Researcher: The site on this LprI family lysozyme inhibitor from Limnobacter is mostly helical, with aromatic and aliphatic side chains set among charged and polar ones. How does a binder cover the greasy parts without stranding their polar neighbours? I have a 94-residue minibinder to start from.

Target: MLSNCDATQQSMYFCAWRDLLQAEQQLDTFVAKPENASASCRKSIERGLSQWRKKRDAHCKAQTLQEFGEGSMGPTADLMCRTQATQDKRVQMKAHASRLCVKH

Starting binder: MSKIAEELVKALKEGDLEKVKKVFEEIKKLSDEELEKVFRELVEEIKKDPNLFVKLGKAAVEILGINASALETLGEDEERVKGIIYGILSLIRN

Modeller: Every structure and binding effect here is computed, not measured. Each variant is compared with the parent, the best design so far. Changed residues belong to the binder, and the residues they touch belong to the target.

Researcher: I'm planning K82→L/S90→D, both in helix 5. K82 rests against the target's F14, and S90 against its R18. What happens to binding?

Modeller: Predicted binding falls sharply, and no reliable pose emerges. Leucine beside an aromatic ring and aspartate beside arginine sound sensible, but apparent complementarity does not carry this pair.

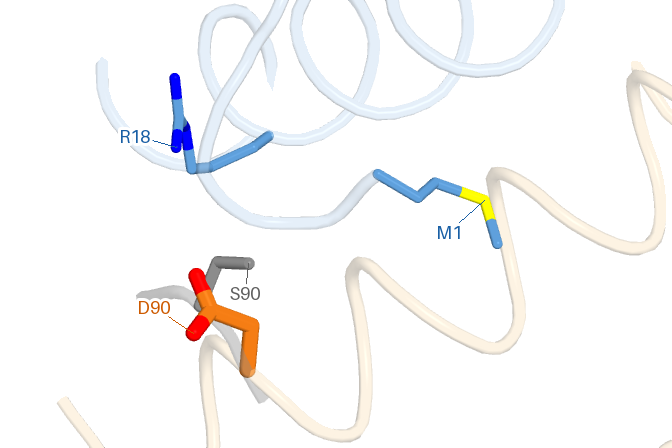
S90→D near the target's M1 and R18, with the old side chain gray, the new one orange and target residues blue. The close-ups each come from a single predicted structure, whose polar contacts are dashed; the description keeps to bonds found in a majority of the models.

Researcher: Should G65→Y/Y86→W/G87→L be avoided? G65, in a loop, grazes Q25 and D28. In helix 5, Y86 lies against M1, L2 and F14 and hydrogen-bonds to L2's backbone, while G87 brushes W17, R18 and L21.

Modeller: Yes, modelled binding drops steeply, leaving the pose uncertain. All three changes add bulk, so crowding is plausible.

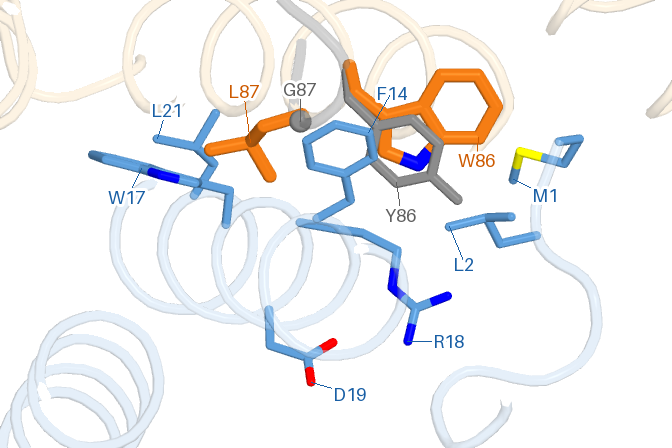
Y86→W/G87→L laid onto the parent's pose, near target residues including L2, F14, W17 and L21.

Researcher: Is D32→I/L64→H/N67→K likely to hurt? Their backbones make hydrogen bonds: D32 in helix 3 to M1, L64 in helix 4 to Q25, and loop residue N67 to D28. N67 also contacts R53.

Modeller: Yes, it likely hurts badly, and no convincing complex forms. Backbone bonds depend on local shape, which these side chains may disturb. Lysine could also be repelled by the target's R53.

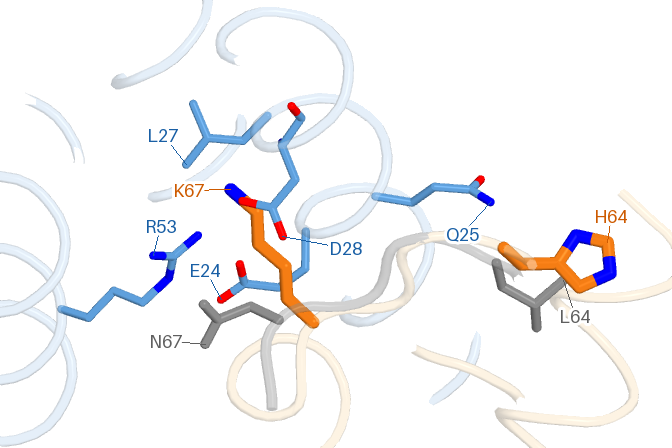
N67→K/L64→H overlaid on the parent's pose, beside the target's E24, Q25, D28 and R53.

Researcher: With G57→V/R80→E, does the binder hold on differently? G57 in helix 4 has no lasting target contact, and R80 in helix 5 leans on W17.

Modeller: Yes, it is predicted to hold better, and this becomes the parent. E80 still lies on W17, and V57 stays off the target. The binder's I66 shifts from L21 to Q25, and its Y86 gains C15. Valine may steady helix 4, but neither change can be credited separately.

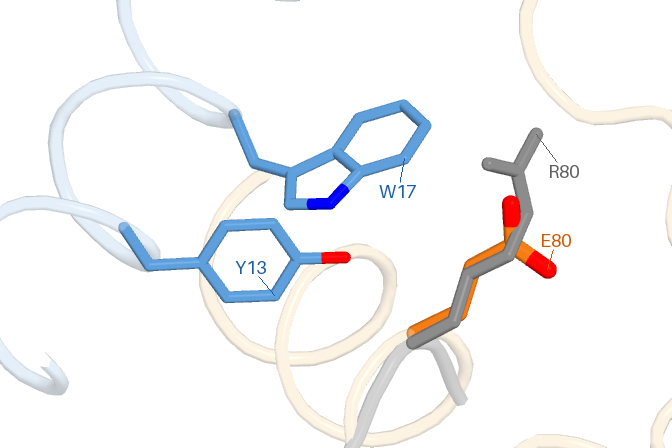
R80→E beside the target's Y13 and W17.

Researcher: Does D32→W/G87→Y make the binder less sticky? D32 now only skims L2 and S3, and G87 skims W17, R18 and L21.

Modeller: Yes, far less sticky in the prediction, with no dependable pose. Glycine's light contact may mean that helix 5 sits too close to the target there for a ring.

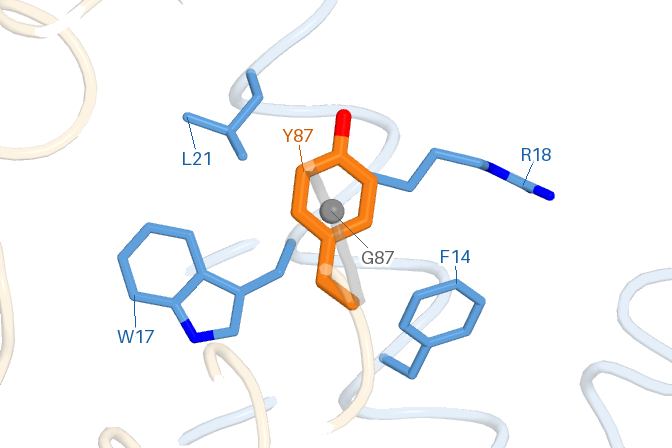
G87→Y among the target's F14, W17, R18 and L21.

Researcher: What happens with Y86→H/N94→Y? Y86 now touches L2, F14, C15 and R18, while N94, at the binder's tail, just reaches Q22.

Modeller: Computed binding decreases greatly, and the placement is unresolved. The smaller, more polar histidine probably covers that largely nonpolar patch poorly, though the tail change could contribute.

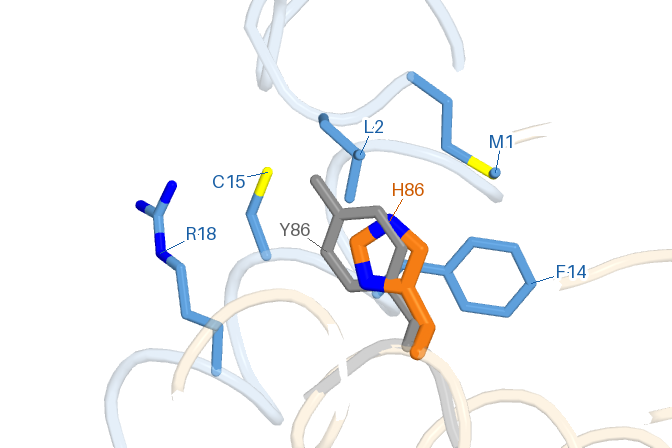
Y86→H with the target's M1, L2, F14, C15 and R18.

Researcher: Should I avoid Y86→E/N94→Q, which replaces those same two residues?

Modeller: Yes, predicted binding plunges, again without a trustworthy pose. Glutamate might pair with the target's R18, but it trades a broad ring for a charge beside L2 and F14. That seems a likelier cause than the mild tail change.

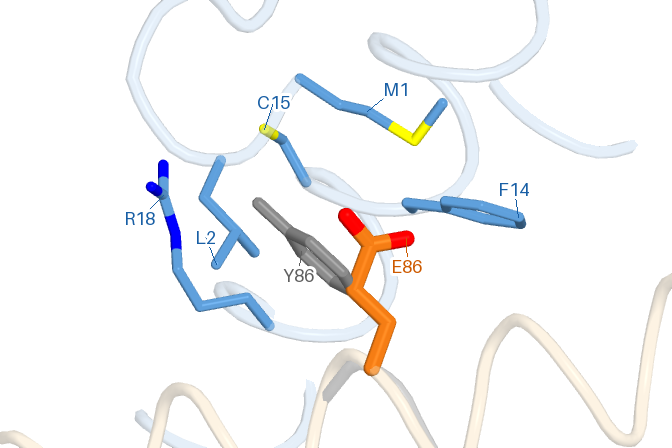
Y86→E laid onto the parent's pose, near the target's L2, F14, C15 and R18.

Researcher: Would E36→D/F39→Y/L71→F harm the interaction? In helix 3, E36 grazes M1 and L2, and F39 presses on F14. Loop residue L71 contacts L21.

Modeller: Yes, it is expected to weaken. D36 hydrogen-bonds to M1's backbone, F71 keeps L21, and the binder's Y86 picks up M1. However, Y39 hardly reaches F14, and the binder's L35, I66 and A70 lose L2, Q25 and E24, respectively. The lost packing may outweigh the gains.

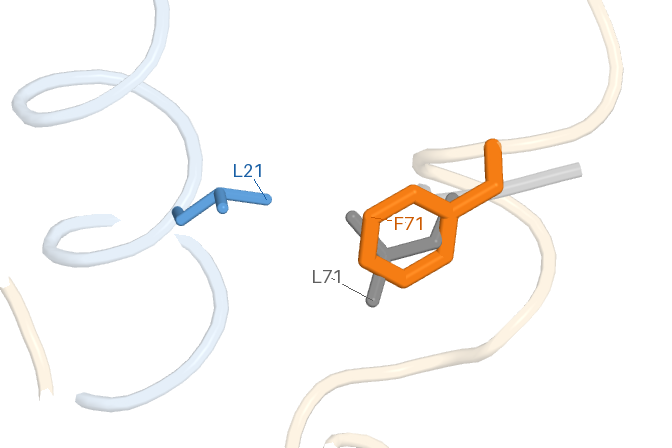
L71→F next to the target's L21.

Researcher: Does I66→N/N67→Q alter the hold? In this loop, I66 rests on Q25, while N67 touches R53 and bonds through its backbone to D28.

Modeller: Yes, the modelled hold loosens. N66 takes over the backbone bond to D28, and Q67 contacts L21 instead of R53. The binder's F39 and Y86 gain M1, but its L35 loses L2 and its A70 loses E24. The loop appears to settle into a poorer fit.

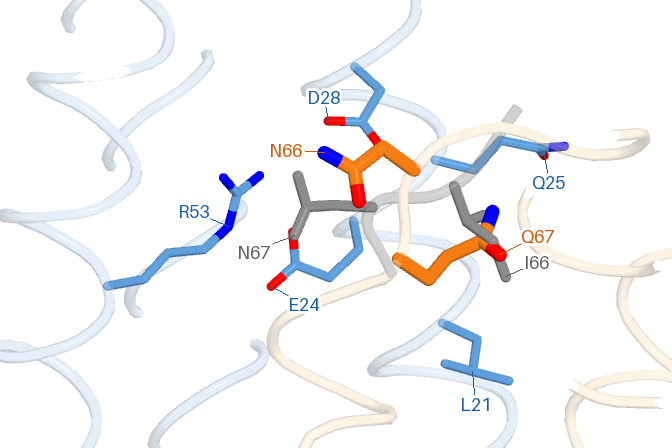
N67→Q/I66→N near the target's L21, E24, Q25, D28 and R53.

Researcher: Is Y86→R/I88→R less sticky? Y86 covers the patch around L2 and F14, and I88, also in helix 5, brushes L21.

Modeller: Yes, much less by prediction, and no clear binding mode remains. The target's R18 may repel the added positive charge, and arginine at 88 could disrupt the binder's own packing.

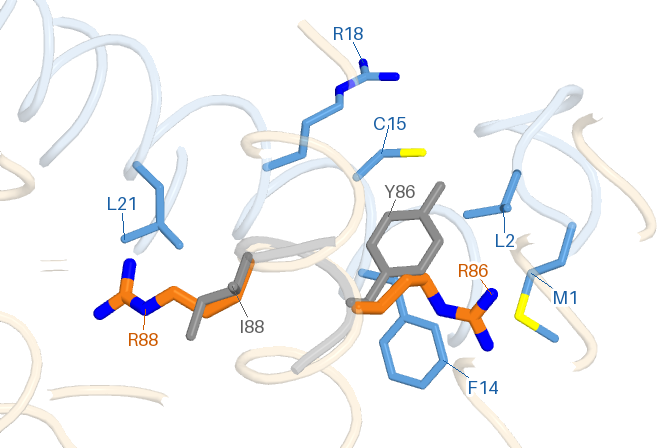
Y86→R/I88→R overlaid on the parent's pose, near the target's L2, F14, R18 and L21.

Researcher: Suppose I introduce L35→Y/L91→Y. L35 in helix 3 touches L2, and L91 in helix 5 lies across L21, Q22 and Q25. How does binding respond?

Modeller: The predicted loss is large, with no settled pose. Tyrosine's rigid ring and hydroxyl may not fit where a branched leucine does, at either position.

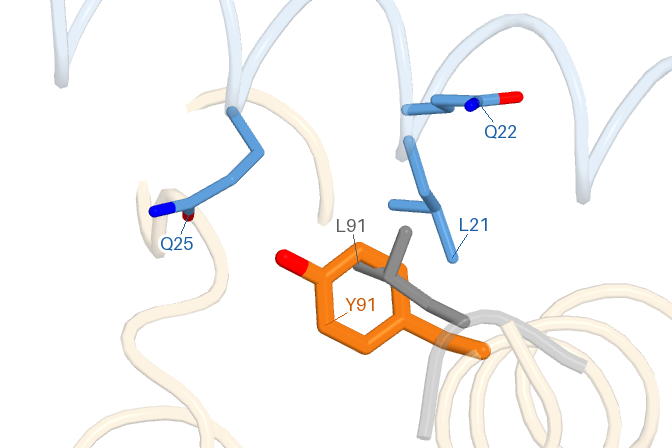
L91→Y against the target's L21, Q22 and Q25.

Researcher: Should the loop changes I66→T/L74→K be avoided? I66 contacts Q25, and L74 has no persistent partner on the target.

Modeller: No, they boost predicted binding and are carried forward. T66 keeps Q25 and adds a hydrogen bond to L21's backbone, while K74 stays clear. The binder's N67 trades its D28 bond for contact with E24, and its Y86 regains M1. Threonine retains branching while adding a hydroxyl, and lysine may suit a position facing water, so either could help.

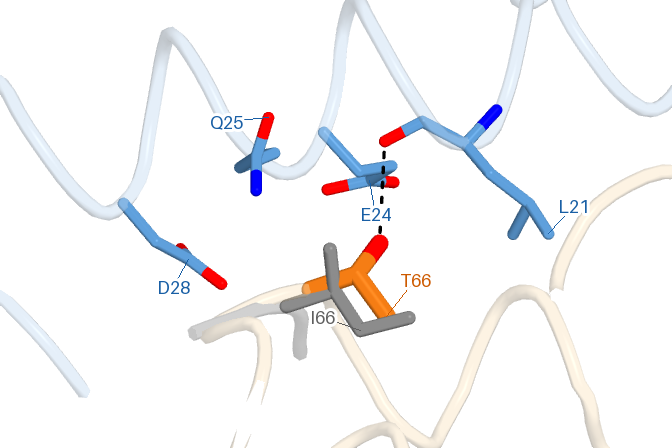
I66→T near the target's L21, E24, Q25 and D28.

Researcher: Is L64→M/L71→S likely to hurt? L64's backbone bonds to Q25, and L71 sits against L21.

Modeller: Yes, severely in the model, which finds no reliable pose. Both leucines change together, so the parent's contacts cannot tell us whether either change is harmful alone.

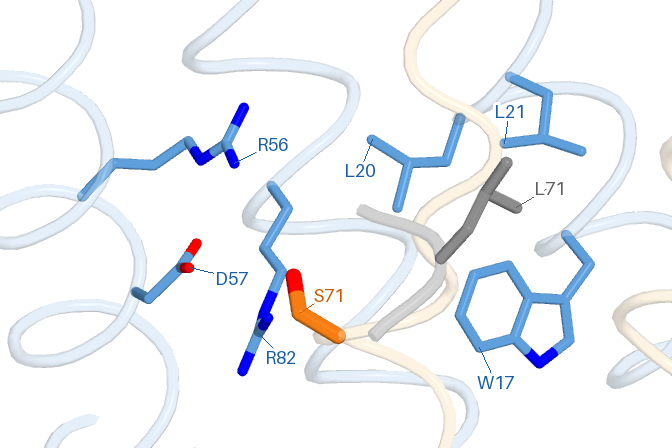
L71→S laid onto the parent's pose, with target residues including W17, L20 and L21.

Researcher: Does the grip change with E80→R/L91→E? E80 now only grazes Y13 and W17, while L91 spans L21, Q22 and Q25.

Modeller: Yes, the computed grip is far weaker and the pose doubtful. Arginine at 80 is compatible with a pose in the starting design, so I suspect mainly the charge placed against the target's L21.

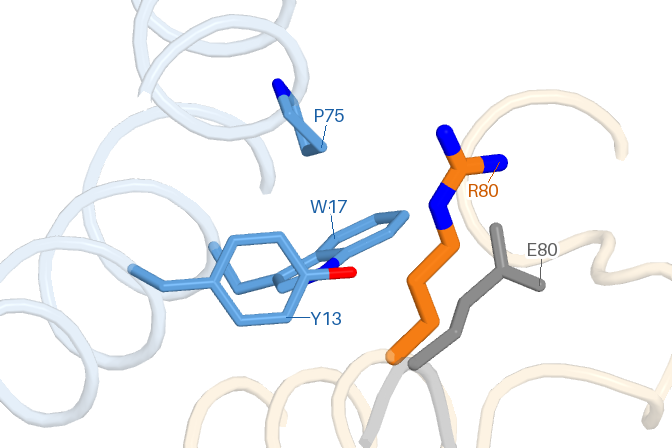
E80→R overlaid on the parent's pose, with the target's Y13, W17 and P75.

Researcher: Would L71→I/I88→R reduce stickiness? L71 rests on L21, which I88 touches only lightly.

Modeller: Yes, predicted stickiness falls a long way, with no credible pose. This is another poor result containing I88→R, consistent with that position needing a nonpolar side chain, although the change is never isolated.

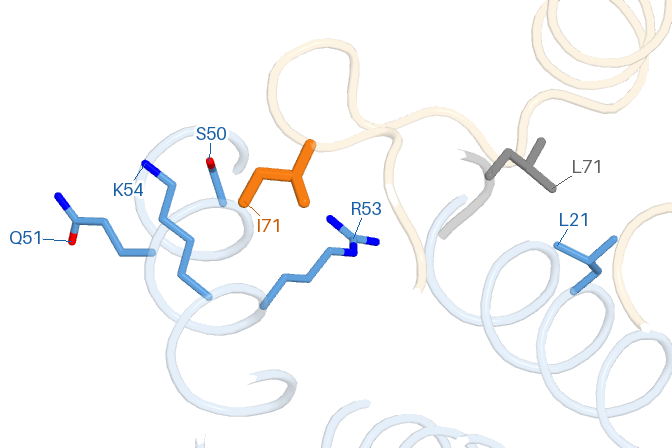
L71→I laid onto the parent's pose, with target residues including L21, R53 and K54.

Researcher: What does A70→P/G87→F do to binding? A70, in the loop, contacts L20 and E24, and G87 skims W17, R18 and L21.

Modeller: Modelled binding drops heavily, and the docking is uncertain. Proline may distort the loop, but leucine, tyrosine and now phenylalanine at 87 all accompany large losses, suggesting little room there.

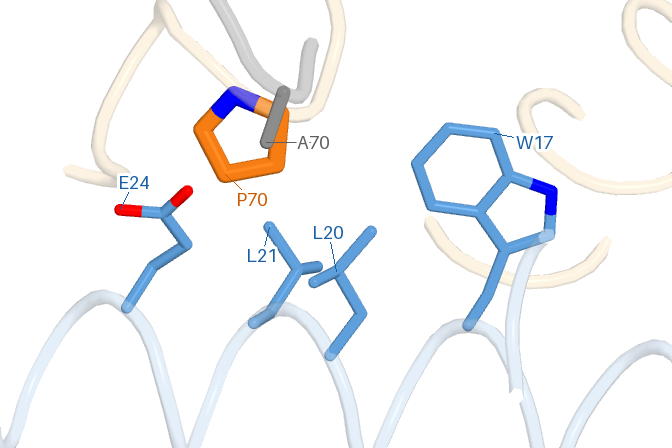
A70→P beside the target's W17, L20, L21 and E24.

Researcher: Should I steer clear of L71→V/K82→L/L91→Y? L71 touches L21, K82 touches F14, and L91 covers L21, Q22 and Q25.

Modeller: Yes, expected binding is much weaker, with no well-defined complex. K82→L and L91→Y each appear in an earlier losing variant, so both are suspects, and valine's own effect is unknown.

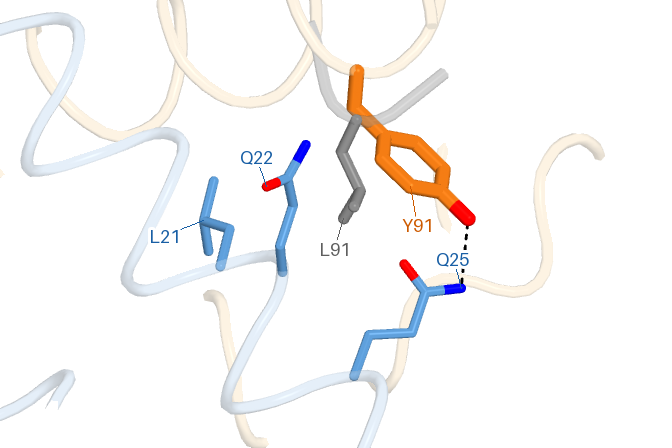
L91→Y near the target's L21, Q22 and Q25.

Researcher: Would E62→P/L71→S/L89→F hurt the interaction? E62 in helix 4 and L89 in helix 5 have no regular target contact, while L71 lies on L21.

Modeller: No, it should help according to the prediction, and it becomes the parent. P62 and S71 stay off the target, and F89 just brushes M1. The binder's L64 now covers L21, its I63 takes over the backbone bond to Q25, and its S69 meets W17. Its T66 loses the bond to L21, and its N67 leaves E24.

Proline near the end of helix 4 may reshape the loop, letting L64 stand in for L71. That could explain why L71→S fares differently here than with L64→M, but no single change is isolated.

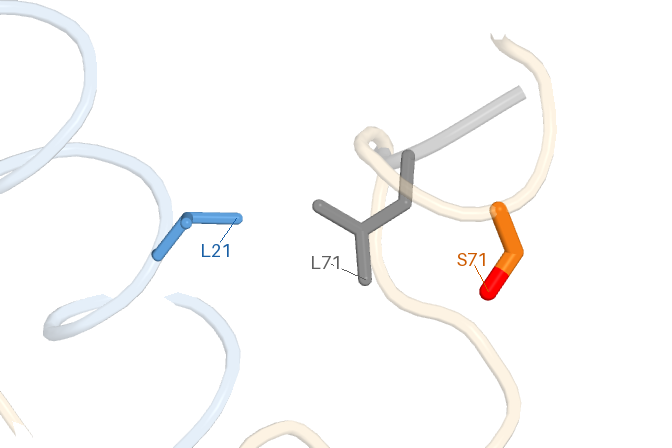
L71→S beside the target's L21.

Researcher: Is the binder less sticky with Y86→E/L91→Y? Y86 contacts M1, L2, F14 and R18 and hydrogen-bonds to L2's backbone. L91 rests on L21 and Q22.

Modeller: Yes, predicted binding is far poorer, and no firm pose survives. Two broad nonpolar contacts are probably disrupted at once.

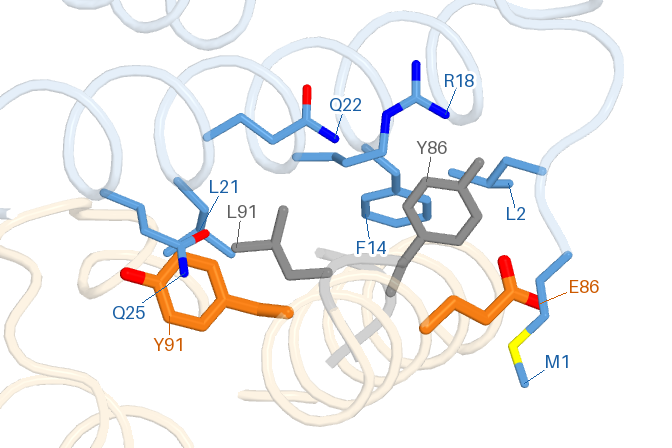
Y86→E/L91→Y near the target's M1, L2, F14, R18, L21, Q22 and Q25.

Researcher: Which design is best overall?

Modeller: The one carrying G57→V/E62→P/I66→T/L71→S/L74→K/R80→E/L89→F. Its predicted binding is far better than the starting design's, and its interface is modelled with confidence.

Final binder: MSKIAEELVKALKEGDLEKVKKVFEEIKKLSDEELEKVFRELVEEIKKDPNLFVKLVKAAVPILGTNASASETKGEDEEEVKGIIYGIFSLIRN

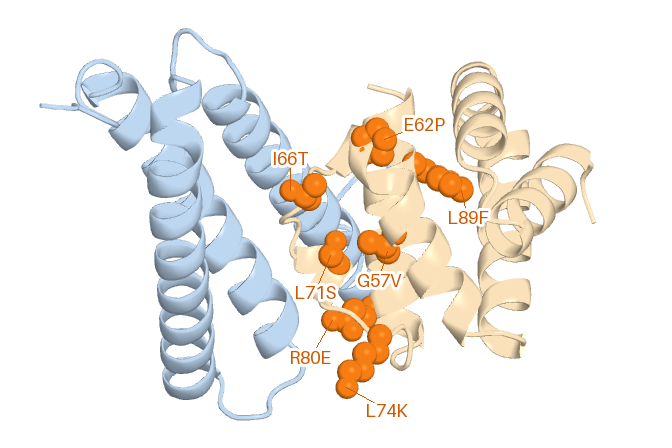
The final complex, with the target pale blue, the binder pale orange and side chains that differ from the start as orange spheres.

Researcher: So what does this target want from a binder?

Modeller: The predictions favor broad cover of its M1, L2, F14, W17 and L21, mainly by helix 5. On the binder, that means tyrosine at 86 for packing and a hydrogen bond, leucine at 91, and glycine at 87 for close approach. The binder's F39 and K82 flank the target's F14, its E80 and I84 meet W17, and its L35 covers M1. The target's L21 seems to want a nonpolar partner from the helix 4 side too, here L64.

Polar groups complete the edge: the binder's E79 bonds to Q10, its S69 to E24 and its I63 backbone to Q25, while its small S90 sits against R18. The binder's E72 remains near the target's D57, a possible repulsion left untested.

The predictions argue against bulk at 87, replacing Y86, arginine at 88, and tyrosine or glutamate at 91, though each comes bundled with other changes. They favor keeping that central face intact while adjusting the loop and the positions around it.